# Nanobody mutants against the RimM PRC barrel domain

The target was the PRC barrel domain of ribosome maturation factor RimM from *Thermosynechococcus vestitus*.

Target sequence: ANEYHLMDLIGLAVYHQGERVGEVVGLVNAGNDLLEVQLLDPAPKAPQSVYIPFVPAIVPVVDLAARRIEIDPPLGL

Starting nanobody, numbered sequentially along the chain: QLQLVESGGGLVQAGGSMRLSCAASRNIIVDTMGWHRQAPGKQRELVAKIFLRGADYADSVKGRFTISRDNTKNTVYLQMNSLKVEDTAVYYCAALDLTTLDIYWGQGTQVTVSS

Predicted structure:
């Protein structure tokens, strides 16, 4: 099975559409696994982190060799 | 809960421009925001979405429509240029709370493009 150890995930660069948007700083289980992603350049008064469900539909690419993940947040049904 | 209020729709001549606005009741900085539309007799379709600074568009509107947001105003915009009769639809603002996966919808605003 494809299992990811927390230590493999911490520090991965997070990309959206080819732009680096943050870094994985944690993994929180709250009924499902959520990646805690610290944002690279948060706006004033904005959250420093976003919690992203760690599922293929939202995280289609995990590349441990390149130390990066790709996210594709949906807006659909 | 998240409330979305659309404005800016109406009647416009083909080739014209129109800007839709969607005001949110809380900051939307980490949400996926966007616009769907539904023409009469058709299924609702995604027009544009934005997450952080990345945007994505339906093929039918690429190069003509631009989604943007102003996080200080909790507002998302859809600039529609070079409008065509086939762009006629009810346009709905939508938001996805990425953590909960709850989807929120506005009431819709009619855009009518006359030839």
């Amino acid at each position: 099975a494809n299992e990811y150890h927390l230590m493999d995930l911490i520090g991965l660069a997070v990309y959206h559409q080819g732009e680096r948007v943050g870094e994985v700083v944690g993994l929180v289980n709250a009924g499902n696994d959520l990646l805690e992603v610290q944002l690279l350049d948060p706006a004033p008064k904005a959250p420093q982190s976003v919690y992203i469900p760690f599922v293929p539909a939202i995280v289609p690419v995990v590349d441990l060799a390149a130390r990066r993940i790709e996210i594709d947040p949906p807006l659909g049904l | 809960q998240l409330q979305l209020v659309e404005s800016g729709g109406g009647l416009v001549q083909a080739g014209g421009s129109m800007r839709l606005s969607c005001a949110a009741s809380r900051n939307i900085i980490v949400d996926t925001m966007g616009w769907h539309r539904q023409a009469p007799g058709k299924q609702r379709e995604l027009v544009a979405k934005i997450f952080l600074r990345g945007a994505d568009y339906a093929d039918s509107v690429k190069g003509r429509f631009t989604i943007s947001r102003d996080n200080t105003k909790n507002t998302v915009y859809l600039q529609m240029n070079s409008l065509k009769v086939e762009d006629t639809a009810v346009y709905y603002c939508a938001a996805l709370d990425l953590t909960t996966l709850d989807i929120y919808w506005g009431q819709g605003t009619q855009v009518t493009v006359s030839s």

All structures here, and every gain, loss or lack of change, were computed rather than measured.

## 1. F51I

F51I made a far poorer predicted binder than the starting baseline. In CDR2, F51 had packed against target H16, I71 and P73, whereas the mutant could not be placed reliably. A smaller, branched side chain probably could not span these residues as the flat ring did.

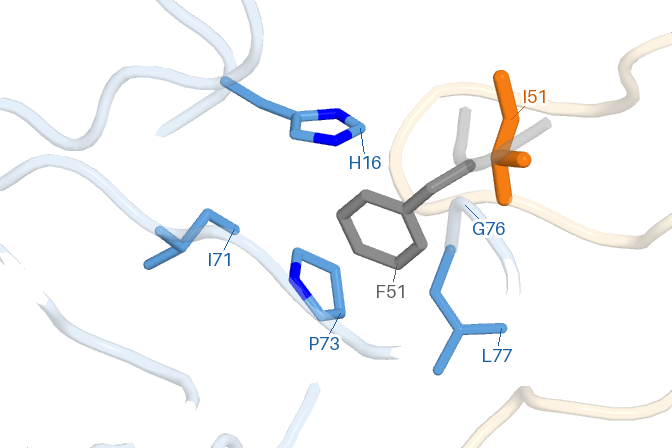
F51I beside target H16, I71 and P73, with the old side chain gray, the new one orange and target residues blue. These views use one predicted model apiece and draw its polar contacts as dashes; the text goes by what most predictions agree on, which may be fewer bonds.

## 2. G34D

The G34D mutant was a much poorer predicted binder. G34 in CDR1 had only grazed target L75, and with aspartate no dependable complex emerged. Crowding and the burial of a charge beside leucine were both plausible costs.

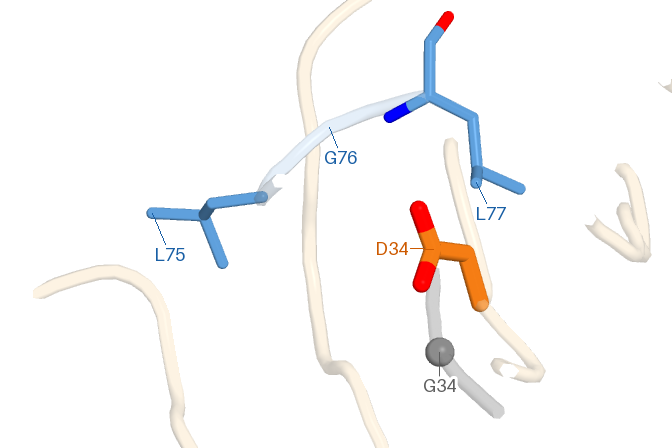
G34D near target L75, G76 and L77.

## 3. A94L

A94L, at the base of CDR3, gave a far poorer predicted binder. Alanine had packed on target L75, as had binder H36, L46 and K49. The mutant's placement was uncertain, perhaps because leucine filled space that L75 needed.

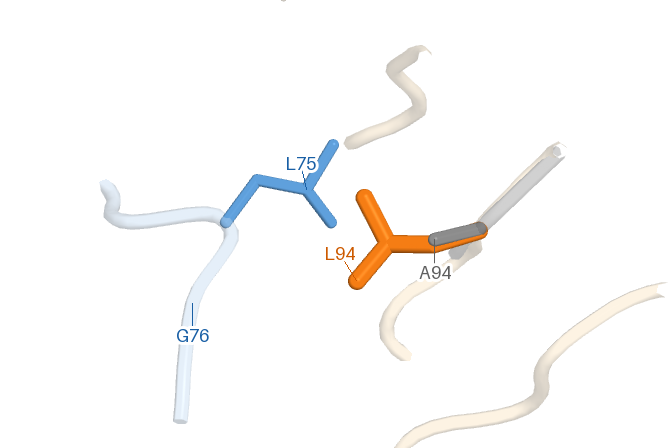
A94L laid onto the baseline pose, with target L75 and G76.

## 4. G34A

With G34A, the nanobody was again a much poorer predicted binder. Glycine's light touch on target L75 gave way to an unresolved interface. Since even a methyl group was rejected, limited room or a backbone need for glycine explained both mutants here better than charge did.

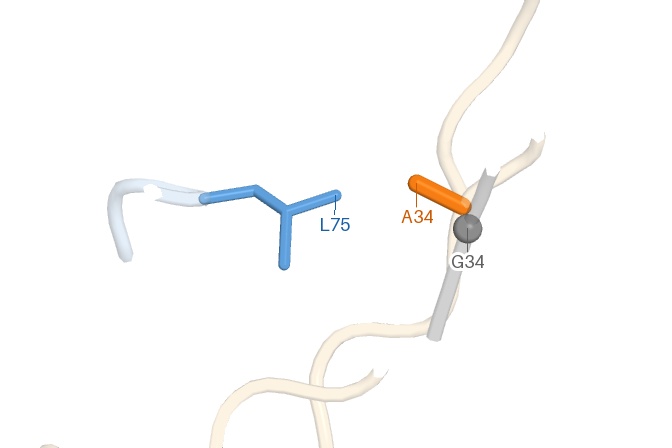
G34A next to target L75.

## 5. F51L

F51L produced a far poorer predicted binder. No convincing arrangement replaced the ring's packing on target H16, I71 and P73. Leucine, like isoleucine, kept the position hydrophobic, which suggested that shape mattered too.

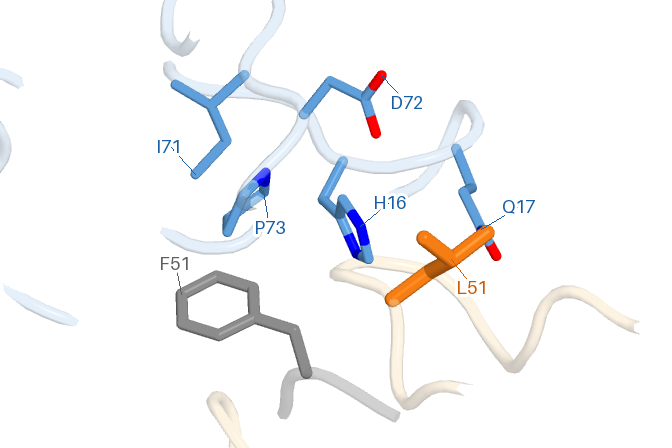
F51L overlaid on the baseline pose, near target H16, I71 and P73.

## 6. F51S

A much poorer predicted binder also came from F51S, and its binding mode was unclear. Small, polar serine presumably offered little of the surface that phenylalanine had presented to target H16, I71 and P73.

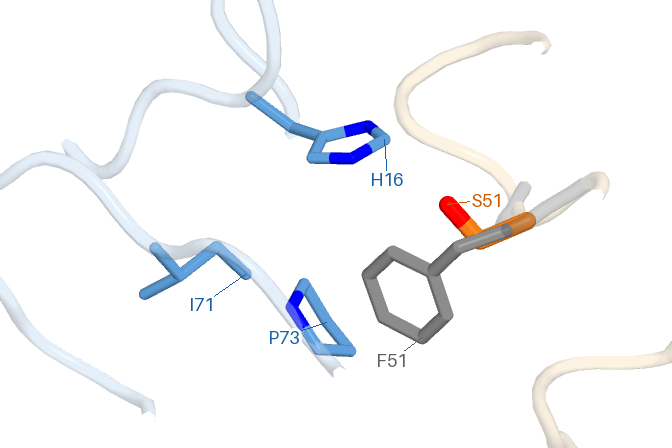
F51S superimposed on the baseline pose, with target H16, I71 and P73.

## 7. L52A

The CDR2 mutation L52A left a far poorer predicted binder. Leucine had rested against target V21, while the alanine mutant had no well-defined position on the target. A methyl group was probably too short to maintain this hydrophobic contact.

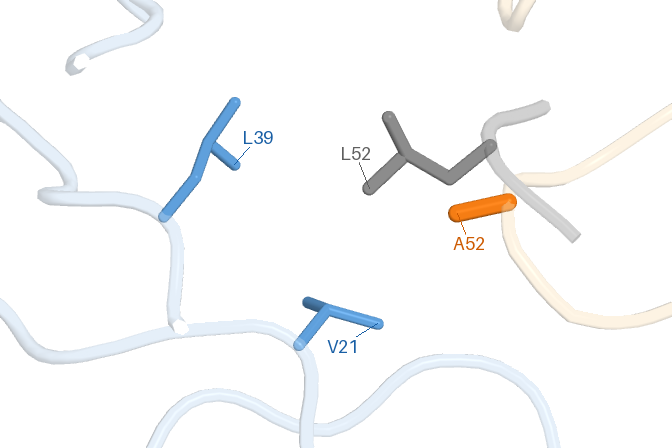
L52A laid onto the baseline pose, beside target V21 and L39.

## 8. V30Y

V30Y was about as good a predicted binder as the baseline. In CDR1, valine had packed on target V50. Tyrosine kept that contact, reached target L39, A46 and P47, and hydrogen-bonded to the backbone of A43 and P47. Binder L101 also met target I58. These additions brought no clear benefit, for reasons the contacts did not reveal, and the starting design remained the baseline.

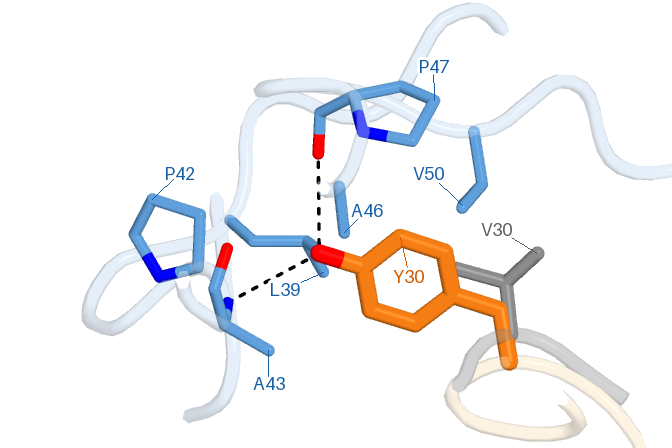
V30Y among target L39, A43, A46, P47 and V50.

## 9. D97Q

D97Q made a far better predicted binder and became the baseline. Neither residue at this CDR3 position touched the target consistently, although binder L52 gained packing on target L39. Direct contacts therefore did not explain the large improvement. Removing a negative charge may have suited the acidic target or favored a useful loop conformation.

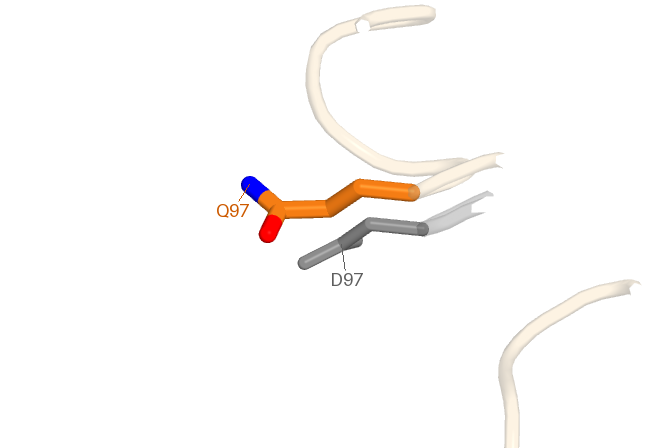
D97Q, with no target residue close enough to be drawn.

## 10. V30L

On the new baseline, V30L was a much poorer predicted binder. Valine had been lying against target P47 and V50, but the leucine mutant could not be positioned with confidence. Bulk alone seemed an unlikely cause, since tyrosine had been tolerated on the earlier baseline. Leucine's different branching may have fitted badly.

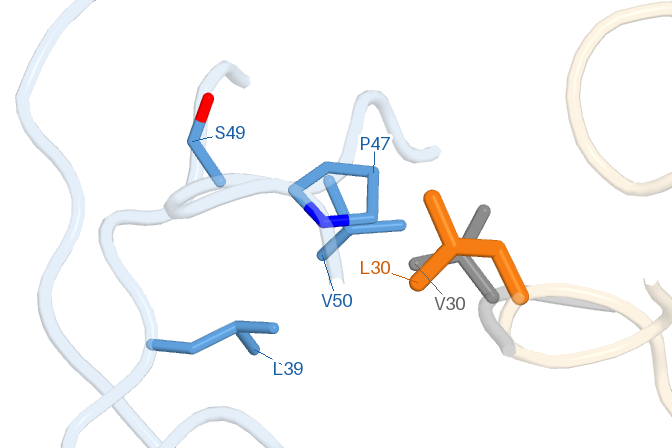
V30L near target L39, P47, S49 and V50.

## 11. A94L

Repeated with Q97 in place, A94L still gave a far poorer predicted binder. Alanine's packing on target L75 again gave way to an uncertain complex, consistent with a space too tight for leucine.

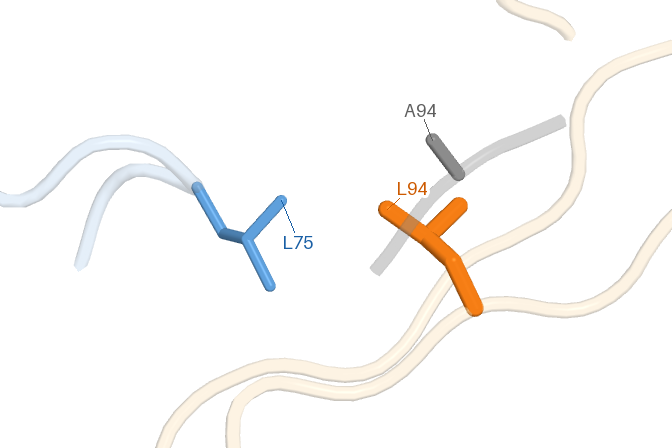
A94L beside target L75.

## 12. L98R

The L98R mutant was a much poorer predicted binder. L98 in CDR3 had packed on target P73, and arginine yielded no trustworthy interface. This nonpolar surface probably offered a charged group little compensation for losing its surrounding water.

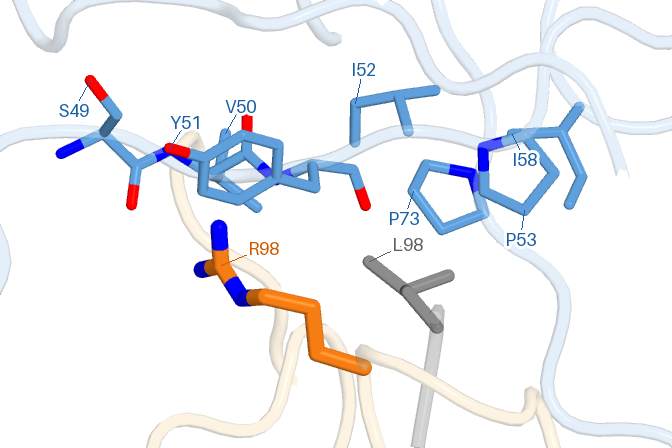
L98R overlaid on the baseline pose, near target Y51, P53, I58 and P73.

## 13. I103L

I103L gave a better predicted binder and was carried forward with D97Q. Isoleucine at this CDR3 position had only brushed target G76, whereas leucine packed against it. Binder T32 gained packing and a hydrogen bond to the backbone at target P74, while binder L52 lost target L39. Moving the side-chain branch outward may have let the target's P74–G76 stretch sit more snugly.

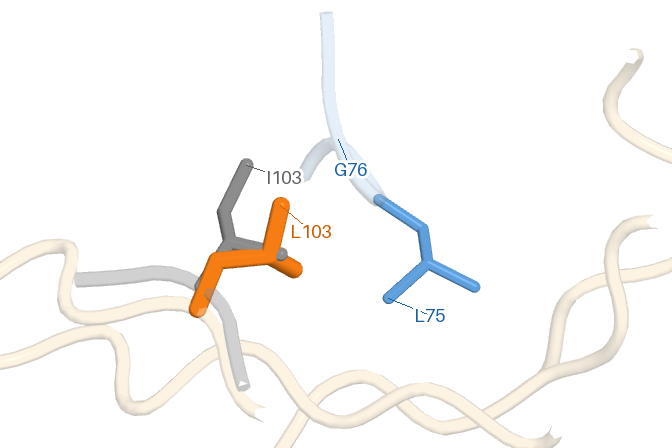
I103L with target L75 and G76.

## 14. F51L

Tried on this baseline, F51L was once more a far poorer predicted binder. Without the ring against target H16, I71 and P73, the complex was ill defined. The improvements in CDR3 apparently could not make up for it.

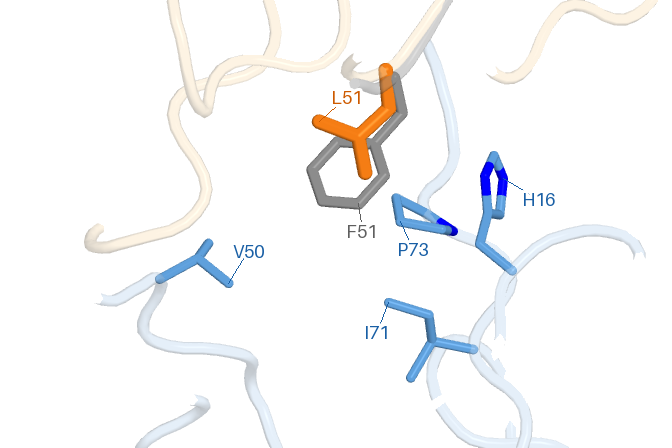
F51L superimposed on the baseline pose, with target H16, V50, I71 and P73.

## 15. T32E

T32E in CDR1 resulted in a much poorer predicted binder. Threonine had hydrogen-bonded to the backbone of target P74 and packed on P74 and L75. Glutamate instead bonded to the L75 backbone and packed on P73 and L75. Binder L52 and L96 gained contacts with target L39 and L75, respectively, but binder L46 and A94 lost L75, and binder L103 lost target G76. The longer, charged side chain seemed to unseat the target loop.

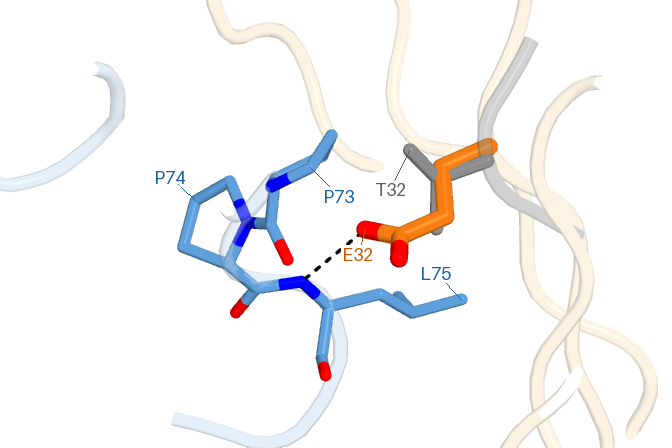
T32E beside target P73, P74 and L75.

## 16. I29R

A better predicted binder came from I29R, which joined the baseline. In CDR1, isoleucine had packed on target A46 and P47. Arginine lay along target L39, A43 and A46 and hydrogen-bonded to the backbone of D41 and P47. Elsewhere, binder N27 met target A46, binder L52 regained target L39, and binder R53 formed a salt bridge with target D41. A long side chain tipped with hydrogen-bond donors likely suited this loop's mix of nonpolar surface and backbone carbonyls.

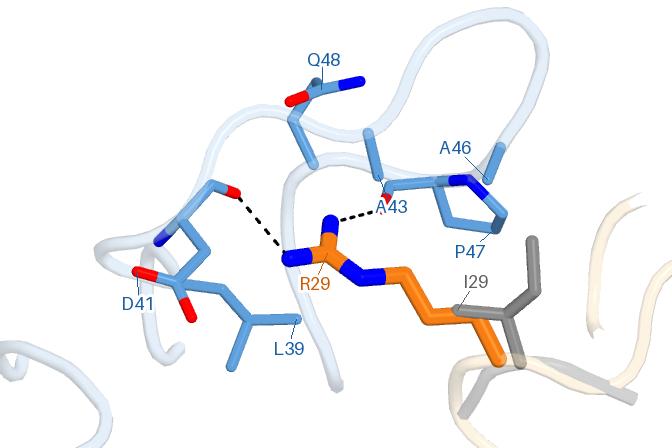
I29R among target L39, D41, A43, A46 and P47.

## 17. R29Y

R29Y was a poorer predicted binder, so arginine stayed. Tyrosine retained the packing on target L39, A43 and A46 and the bond to the D41 backbone, and it added P42, but the bond to P47 disappeared. Binder N71 reached target A43, and binder D56 no longer sat close to the like-charged target D72. Those gains apparently mattered less than arginine's bridging of the loop backbone, or its positive charge.

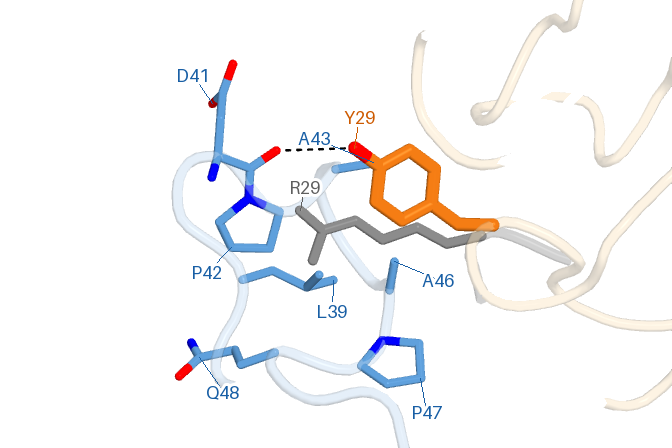
R29Y among target L39, D41, P42, A43, A46 and P47.

## 18. G54R

G54R in CDR2 made a poorer predicted binder. Glycine had scarcely reached target H16 and Q17, while arginine packed on both and formed a salt bridge with target E19. The close approach of binder D56 to target D72 was also relieved. However, binder K49 lost its salt bridge to D72, and binder A55 lost its backbone hydrogen bond to Q17. The new contacts probably displaced more valuable ones.

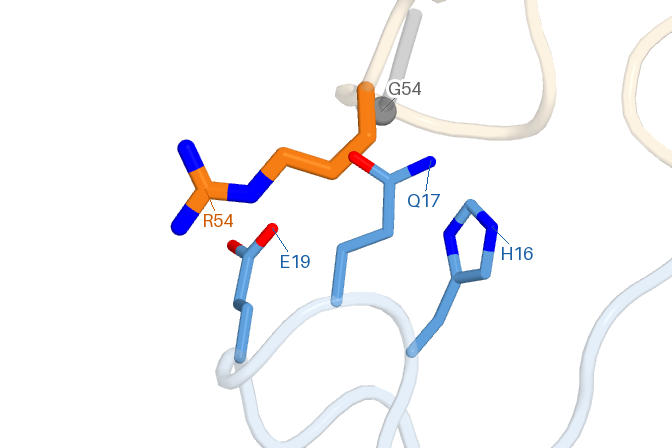
G54R near target H16, Q17 and E19.

## 19. T32F

With T32F, the nanobody was a far poorer predicted binder. Threonine had packed on target P74 and L75 and bonded to the P74 backbone, but the mutant had no reliable placement. Phenylalanine could not supply that bond and, like glutamate, was probably too large.

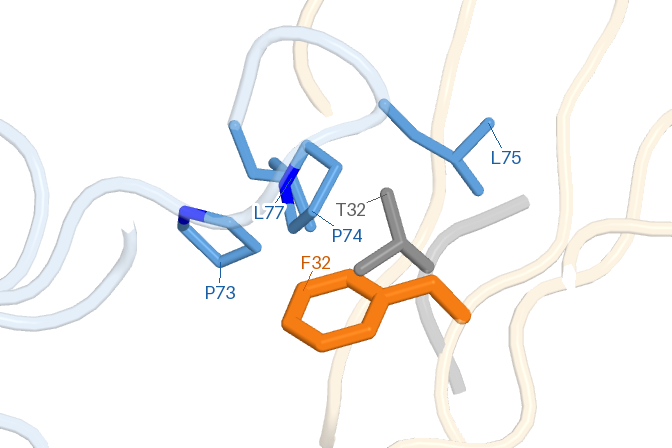
T32F beside target P73, P74, L75 and L77.

## The best design and what the predictions favored

The best design carried I29R, D97Q and I103L. It was a far better predicted binder than the start, with a confidently modelled interface.

Final sequence: QLQLVESGGGLVQAGGSMRLSCAASRNIRVDTMGWHRQAPGKQRELVAKIFLRGADYADSVKGRFTISRDNTKNTVYLQMNSLKVEDTAVYYCAALQLTTLDLYWGQGTQVTVSS

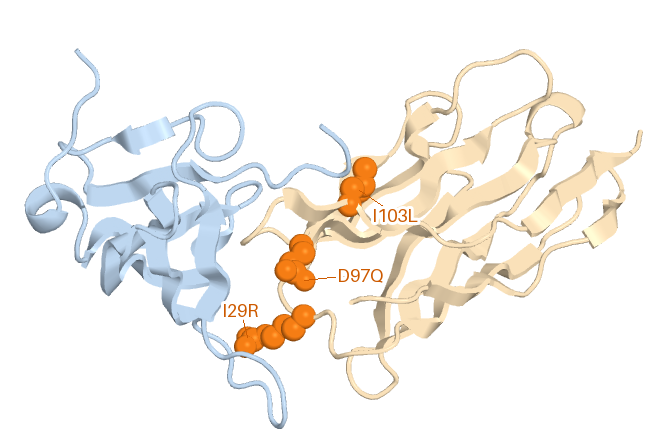
The whole final complex, with the target pale blue, the binder pale orange and the side chains from I29R, D97Q and I103L as orange spheres.

The predictions favored a close fit around the target's P73–G76 loop. Binder H36, L46 and K49 packed on L75, with small G34 and A94 apparently leaving it room. Binder T32 bonded to the P74 backbone, and leucines at 96, 98 and 103 covered P74, P73 and G76, respectively.

In CDR2, they favored aromatic F51 against target H16, I71 and P73, leucine at 52 against target V21 and L39, and glycine at 54. Binder K49 and R53 paired with acidic target residues, though neither was varied. Arginine was the best residue tried at binder position 29, where it held the backbone of the target's D41–P47 loop. Neutral glutamine was preferred to aspartate at binder position 97, and position 30 accepted valine or tyrosine.

The binder changes to avoid were extra bulk at 32, 34 or 94, loss of the ring at 51, alanine at 52, leucine at 30, and arginine at 54 or 98. Added contacts alone did not ensure a better predicted binder, particularly when existing ones were lost in exchange.